A single tryptophan, the only one in its chain, sits in a loop at the binding site of the target, a DUF1918 domain-containing protein from Microbacteriaceae. The binder is a nanobody, numbered sequentially rather than by an antibody scheme. Every structure here, and every verdict on binding, is computed rather than measured.

Target: MARIHIKRLAELKAGDQLIAVDGQKRHTPLTVQDPLGYIGAGDVQGVRFVPPAGSELDWVFYPGQMDGQDMEVERPE

Starting nanobody: DVQLQASGGGSVQAGGSLRLSCVASQNIYRFNALGWYRQVPGSQRERVALINLDDITYAGSVEGRFTISRDNAKNSIYLQMNNLKPEDSAVYYCRAQGFFDYWGQGTQVTVSS

Co-folded model of the target and the binder:
Amino acid sequence: MARIHIKRLAELKAGDQLIAVDGQKRHTPLTVQDPLGYIGAGDVQGVRFVPPAGSELDWVFYPGQMDGQDMEVERPE
Amino acid sequence: DVQLQASGGGSVQAGGSLRLSCVASQNIYRFNALGWYRQVPGSQRERVALINLDDITYAGSVEGRFTISRDNAKNSIYLQMNNLKPEDSAVYYCRAQGFFDYWGQGTQVTVSS
């Protein structure tokens, strides 16, 4: 497991765990399911995360929502 | 840290309307989901309306009467409540879900018959 800091969602890979944003940790990390790619039928690209236990929502974040923040990631080696 | 301030509650007679507002301290564009929930004492908080990405859903009991909307320029989420019924009486909470999950403090809605 490698701990890294990134500023762009495009740097995420499948299986990465997003642990913290701007120094604040989430209780349960979010696991990347699909790295940056097209979402649905439009030109919009986002990163899809595995829904946390019990969630019915689509968990997609777009670069405009997250880029520029310090994202702390744990990457499987 | 994100703060949500809910307002617009009050007392109204059945058949009346209210518009709830929720102002966020940060850009609401950053959230994966925005919603309104309600709770009566002794019950679980229930989802009333939700915007998740581009999808809007409502609880069956309010569909056709309530409308959720957002104004990114004002960092605000709204709930337009029409044709109110006594069973709509509750504390209404706004919620913003992203990497973190944030709740407003609530605003009381009381509908008298």

In the binder's CDR3, F99 lies against target L18, I19, A20, V21, R26 and L30, its backbone hydrogen-bonded to R26. Would F to H at position 99 be a gain or a loss for binding?

A large predicted loss. No reliable binding arrangement emerges, perhaps because a polar ring suits this mostly hydrophobic patch poorly.

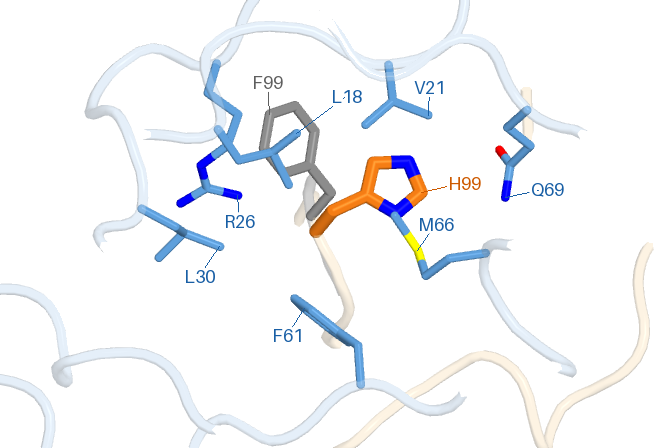
F to H at position 99 near target L18, V21, R26 and L30, with the old side chain gray, the new one orange and target residues blue. Dashes in these pictures mark polar contacts in a single prediction; the text follows the consensus of the predictions, so the two can differ.

Binder L53, in CDR2, rests on target D58 and V60. Could you help me understand the effect of L to N at position 53 on recognition?

Predicted recognition improves, and the replacement is kept. Asparagine hydrogen-bonds to the target's V60 backbone and touches Y62, although binder R30 and N32 lose hydrogen bonds. Exposed backbone seems to welcome an amide.

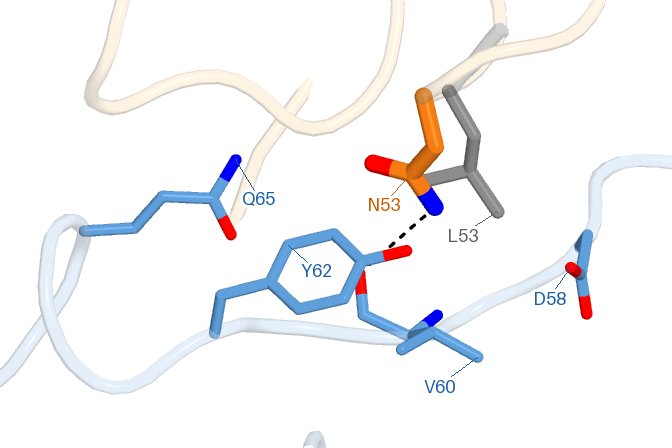
L to N at position 53 near target D58, V60, Y62 and Q65.

Neighbouring N52 touches target L57 and D58 and hydrogen-bonds to the D58 backbone. How does N to S at position 52 change affinity?

Predicted affinity falls sharply. Serine, probably too short, makes no lasting contact, and binder N53 also loses its bond to target V60.

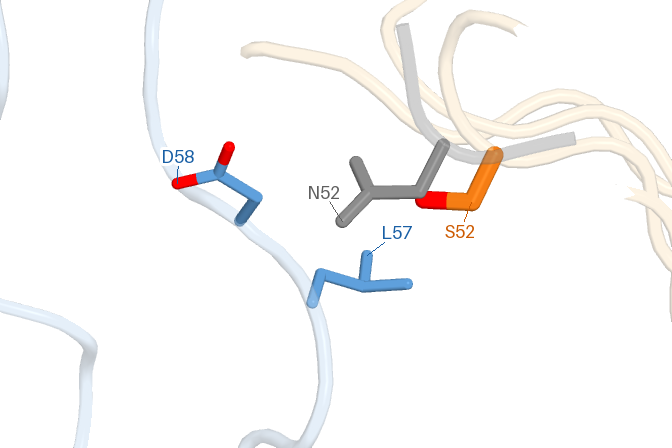
N to S at position 52 near target L57 and D58.

Binder Y29, in CDR1, meets target G64 and Q65, while N52 holds D58 and F99 covers the hydrophobic patch. Would Y to V at position 29, N to H at 52 and F to Y at 99 together help or hurt binding?

They hurt badly in the prediction. The complex cannot be placed with confidence, and no single replacement can be blamed.

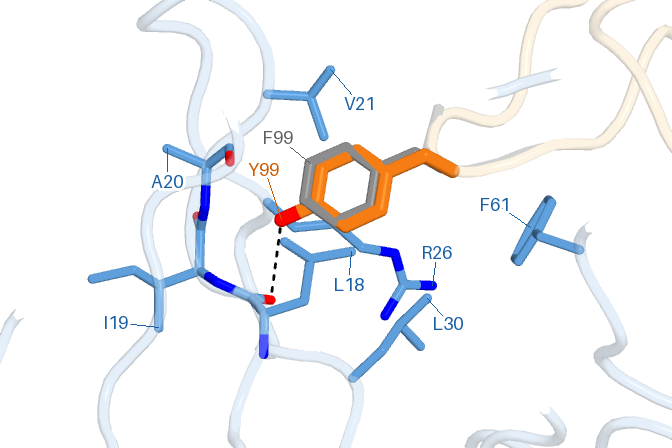
F to Y at position 99 near target L18, V21, R26 and L30.

Binder Q97, in CDR3, leans on target L57. What does Q to L at position 97 do to recognition?

Modelled recognition suffers. Leucine settles against the target's tryptophan, W59, while binder A33 loses touch with L57. Hydrophobic contact alone seems insufficient here.

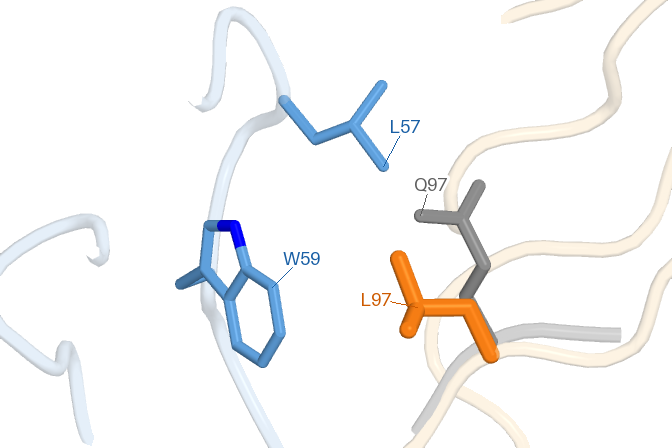
Q to L at position 97 near target L57 and W59.

Binder R30, in CDR1, only grazes target F61, Q65 and Q69. How does R to Y at position 30 change affinity?

It probably lowers it greatly, by the computation. Tyrosine lies against target Q65, but binder N53 loses its bond to V60, so the ring may disturb the fit nearby.

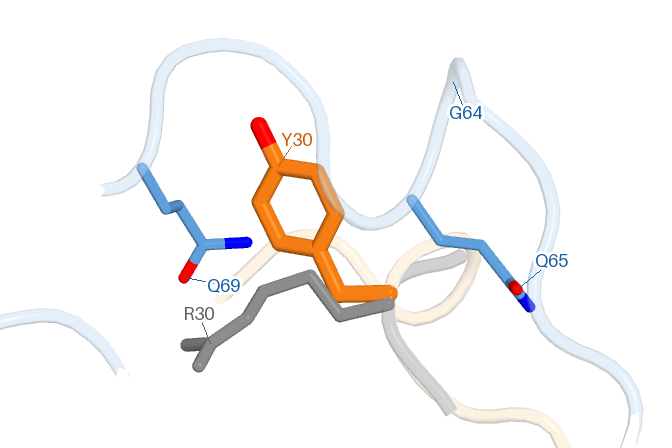
R to Y at position 30 near target G64, Q65 and Q69.

Binder N52 still grips target L57 and D58. Would N to Y at position 52 be a gain or a loss?

A large computed loss, even though tyrosine hydrogen-bonds to the target backbone at D58, W59 and V60. Binder F31 loses its backbone bond to Q65, and A33 and Q97 leave L57. Taken with serine, this suggests that position 52 needs a closely matched size.

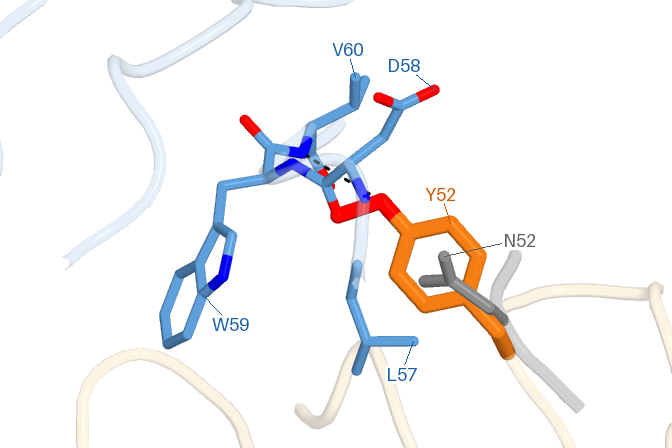
N to Y at position 52 near target L57, D58, W59 and V60.

Binder F100, in CDR3, sits against target Q24 and K25. I wonder how F to L at position 100 affects recognition?

Recognition improves in the model, and this becomes the best design so far. Leucine keeps target Q24 and exchanges K25 for R26. The smaller side chain may nestle more easily against this polar loop.

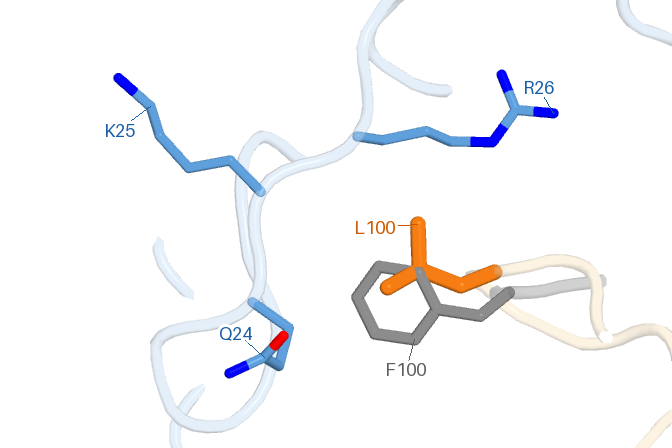
F to L at position 100 near target Q24, K25 and R26.

Binder Y29 touches target G64 and Q65, F99 the hydrophobic patch, and L100 Q24 and R26. How do Y to S at position 29, F to L at 99 and L to F at 100 change affinity?

Expected affinity drops steeply. Serine scarcely reaches target Q65. Leucine gives up I19, A20 and L30 for F61 and M66, while phenylalanine adds V21 and K25. Each replacement could contribute to the decline.

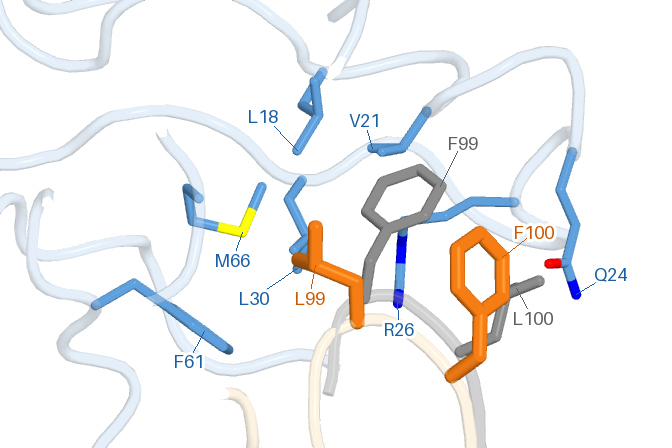
F to L at position 99 and L to F at 100 near target L18, V21, Q24 and R26.

Binder N52 bonds to target D58, G98 brushes W59 and F61, and F99 occupies its patch. Would N to Q at position 52, G to S at 98 and F to V at 99 be a gain or a loss?

A heavy predicted loss. The model finds no trustworthy docking, leaving the individual effects unknown.

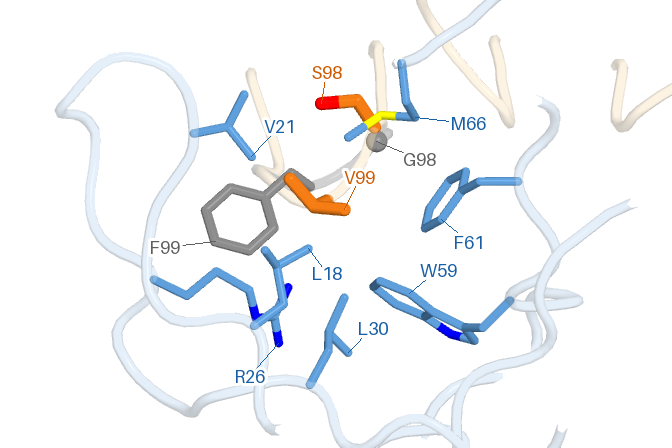
F to V at position 99 and G to S at 98 near target L18, V21, W59 and F61.

Binder N53 now hydrogen-bonds to target Q65 and the V60 backbone, and touches Y62. What does N to L at position 53 mean for recognition?

Predicted recognition suffers. Leucine returns to target D58 and V60, but its side chain cannot form hydrogen bonds, which supports the earlier case for an amide.

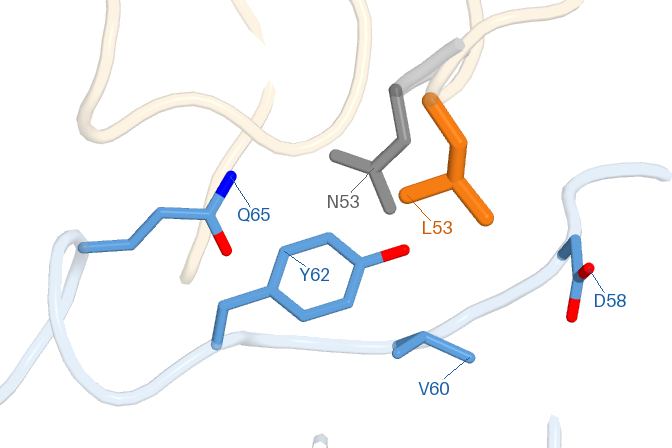
N to L at position 53 near target D58, V60, Y62 and Q65.

Binder L50, in CDR2, presses on target L57. How does L to A at position 50 change affinity?

The prediction is that it lowers it. Alanine hardly reaches target L57, and binder A33 loses that contact too. Framework residue R47 moves onto L57, apparently without making up for the lost packing.

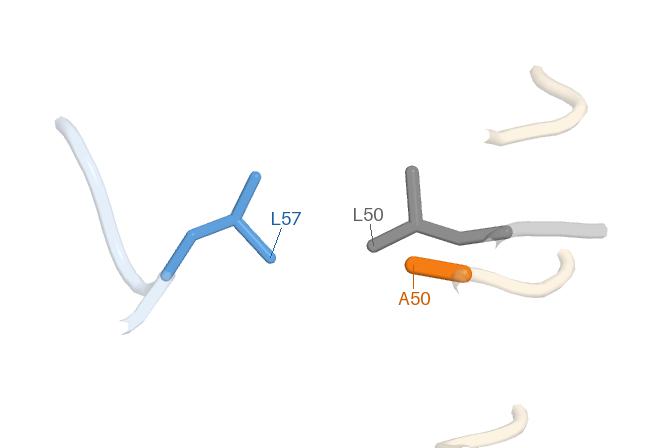
L to A at position 50 near target L57.

Binder F99 remains spread over the patch from target L18 to L30. Would F to P at position 99 be a gain or a loss?

A large loss in the model. Proline keeps the backbone bond to target R26 and touches V21, F61 and M66, but abandons L18, I19, A20 and L30. It probably lacks the reach.

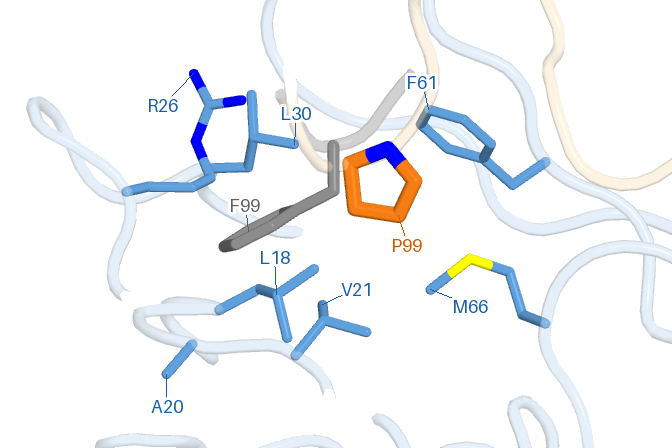
F to P at position 99 near target L18, V21, R26 and F61.

Binder L50 and Q97 both touch target L57, while D55, in CDR2, has no stable partner. How do L to A at position 50, D to K at 55 and Q to R at 97 affect recognition?

Computed recognition improves, and all three are carried forward. Alanine again only skims target L57, lysine forms a salt bridge with D58, and arginine bonds to the D58 backbone while lying against W59. Binder R47 also reaches target E56. Positive charge plausibly suits this acidic loop, but the credit belongs to the combination, including a replacement that was unfavorable alone.

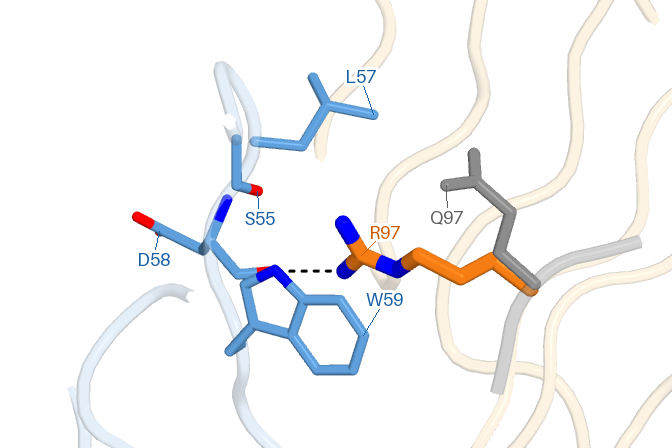
Q to R at position 97 near target S55, L57, D58 and W59.

Binder Y102, in CDR3, makes only glancing contact with target Q24. How does Y to L at position 102 change affinity?

Predicted affinity falls a long way. Leucine finds no steady partner, and binder K55 loses its salt bridge to target D58. Tyrosine may support the CDR3 conformation, since its direct contact explains little.

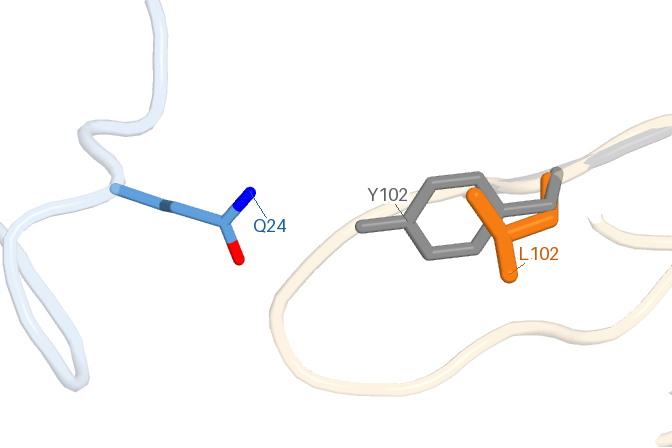
Y to L at position 102 near target Q24.

With binder F99 still on the hydrophobic patch, would F to T at position 99 be a gain or a loss?

A large predicted loss. Threonine keeps the backbone bond to target R26 and touches L18, V21, F61 and M66, but misses I19, A20 and L30. That bond seems unable to compensate for losing the ring.

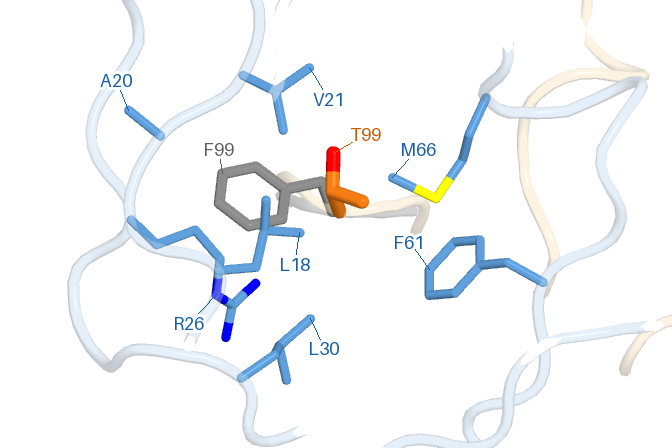
F to T at position 99 near target L18, V21, R26 and L30.

Binder Y102 still just brushes target Q24. What would Y to R at position 102 do to recognition?

Modelled recognition suffers. Arginine touches target Q24 just as faintly, so the contacts do not explain the result.

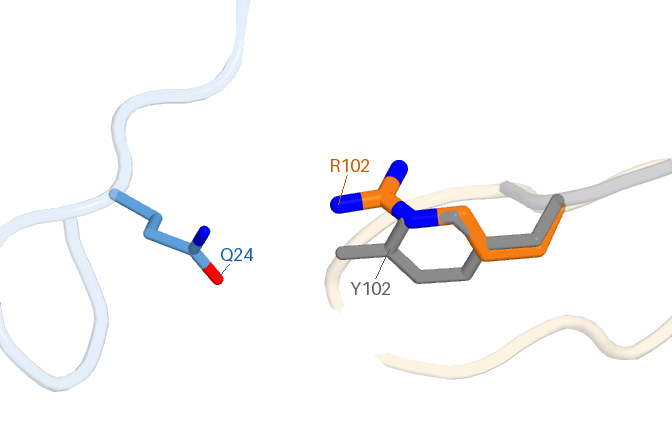
Y to R at position 102 near target Q24.

Binder R97 bonds to the target's D58 backbone and lies against W59. How does R to F at position 97 change affinity?

Expected affinity drops sharply. Phenylalanine shifts to target L57 and cannot make that bond. Binder N32, R47 and K55 also lose their links to V60, E56 and D58, suggesting that arginine steadies a wider network.

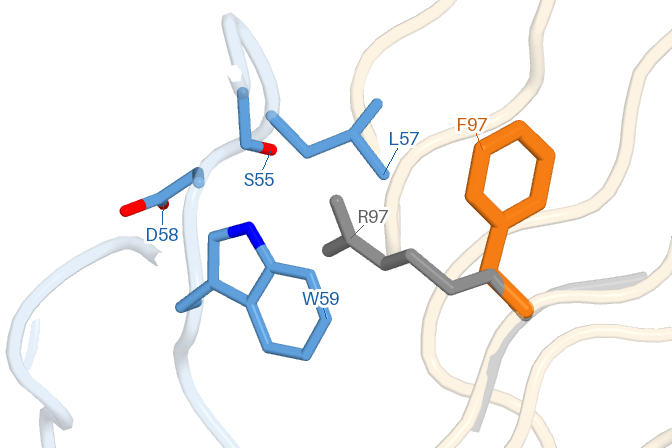
R to F at position 97 near target S55, L57, D58 and W59.

The best design overall carries A50, N53, K55, R97 and L100. It is predicted to bind far better than the starting nanobody, with a confidently modelled interface.

Final nanobody: DVQLQASGGGSVQAGGSLRLSCVASQNIYRFNALGWYRQVPGSQRERVAAINNDKITYAGSVEGRFTISRDNAKNSIYLQMNNLKPEDSAVYYCRARGFLDYWGQGTQVTVSS

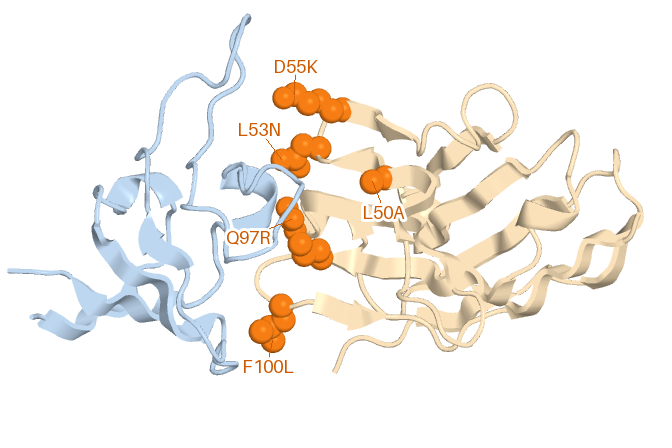
The final complex, with the target pale blue, the binder pale orange and side chains that differ from the start as orange spheres.

The predictions favor a binder that covers the target's hydrophobic patch with phenylalanine at position 99, with leucine at 100 beside target Q24 and R26. Along the target loop from E56 to Y62, they favor asparagines at 52 and 53 for backbone hydrogen bonds, supported by binder N32. They also favor positive charge there: R47 pairs with target E56, K55 with D58, and R97 bonds to the D58 backbone beside W59. Alanine at 50 is favored only in company with K55 and R97. Binder Y29 covers target G64 and Q65, though it was never replaced alone.

The predictions discourage smaller or polar residues at 99, resizing 52, and hydrophobic side chains at 53 or 97. They also favor retaining R30 and Y102, whose importance is easy to miss from their light contacts.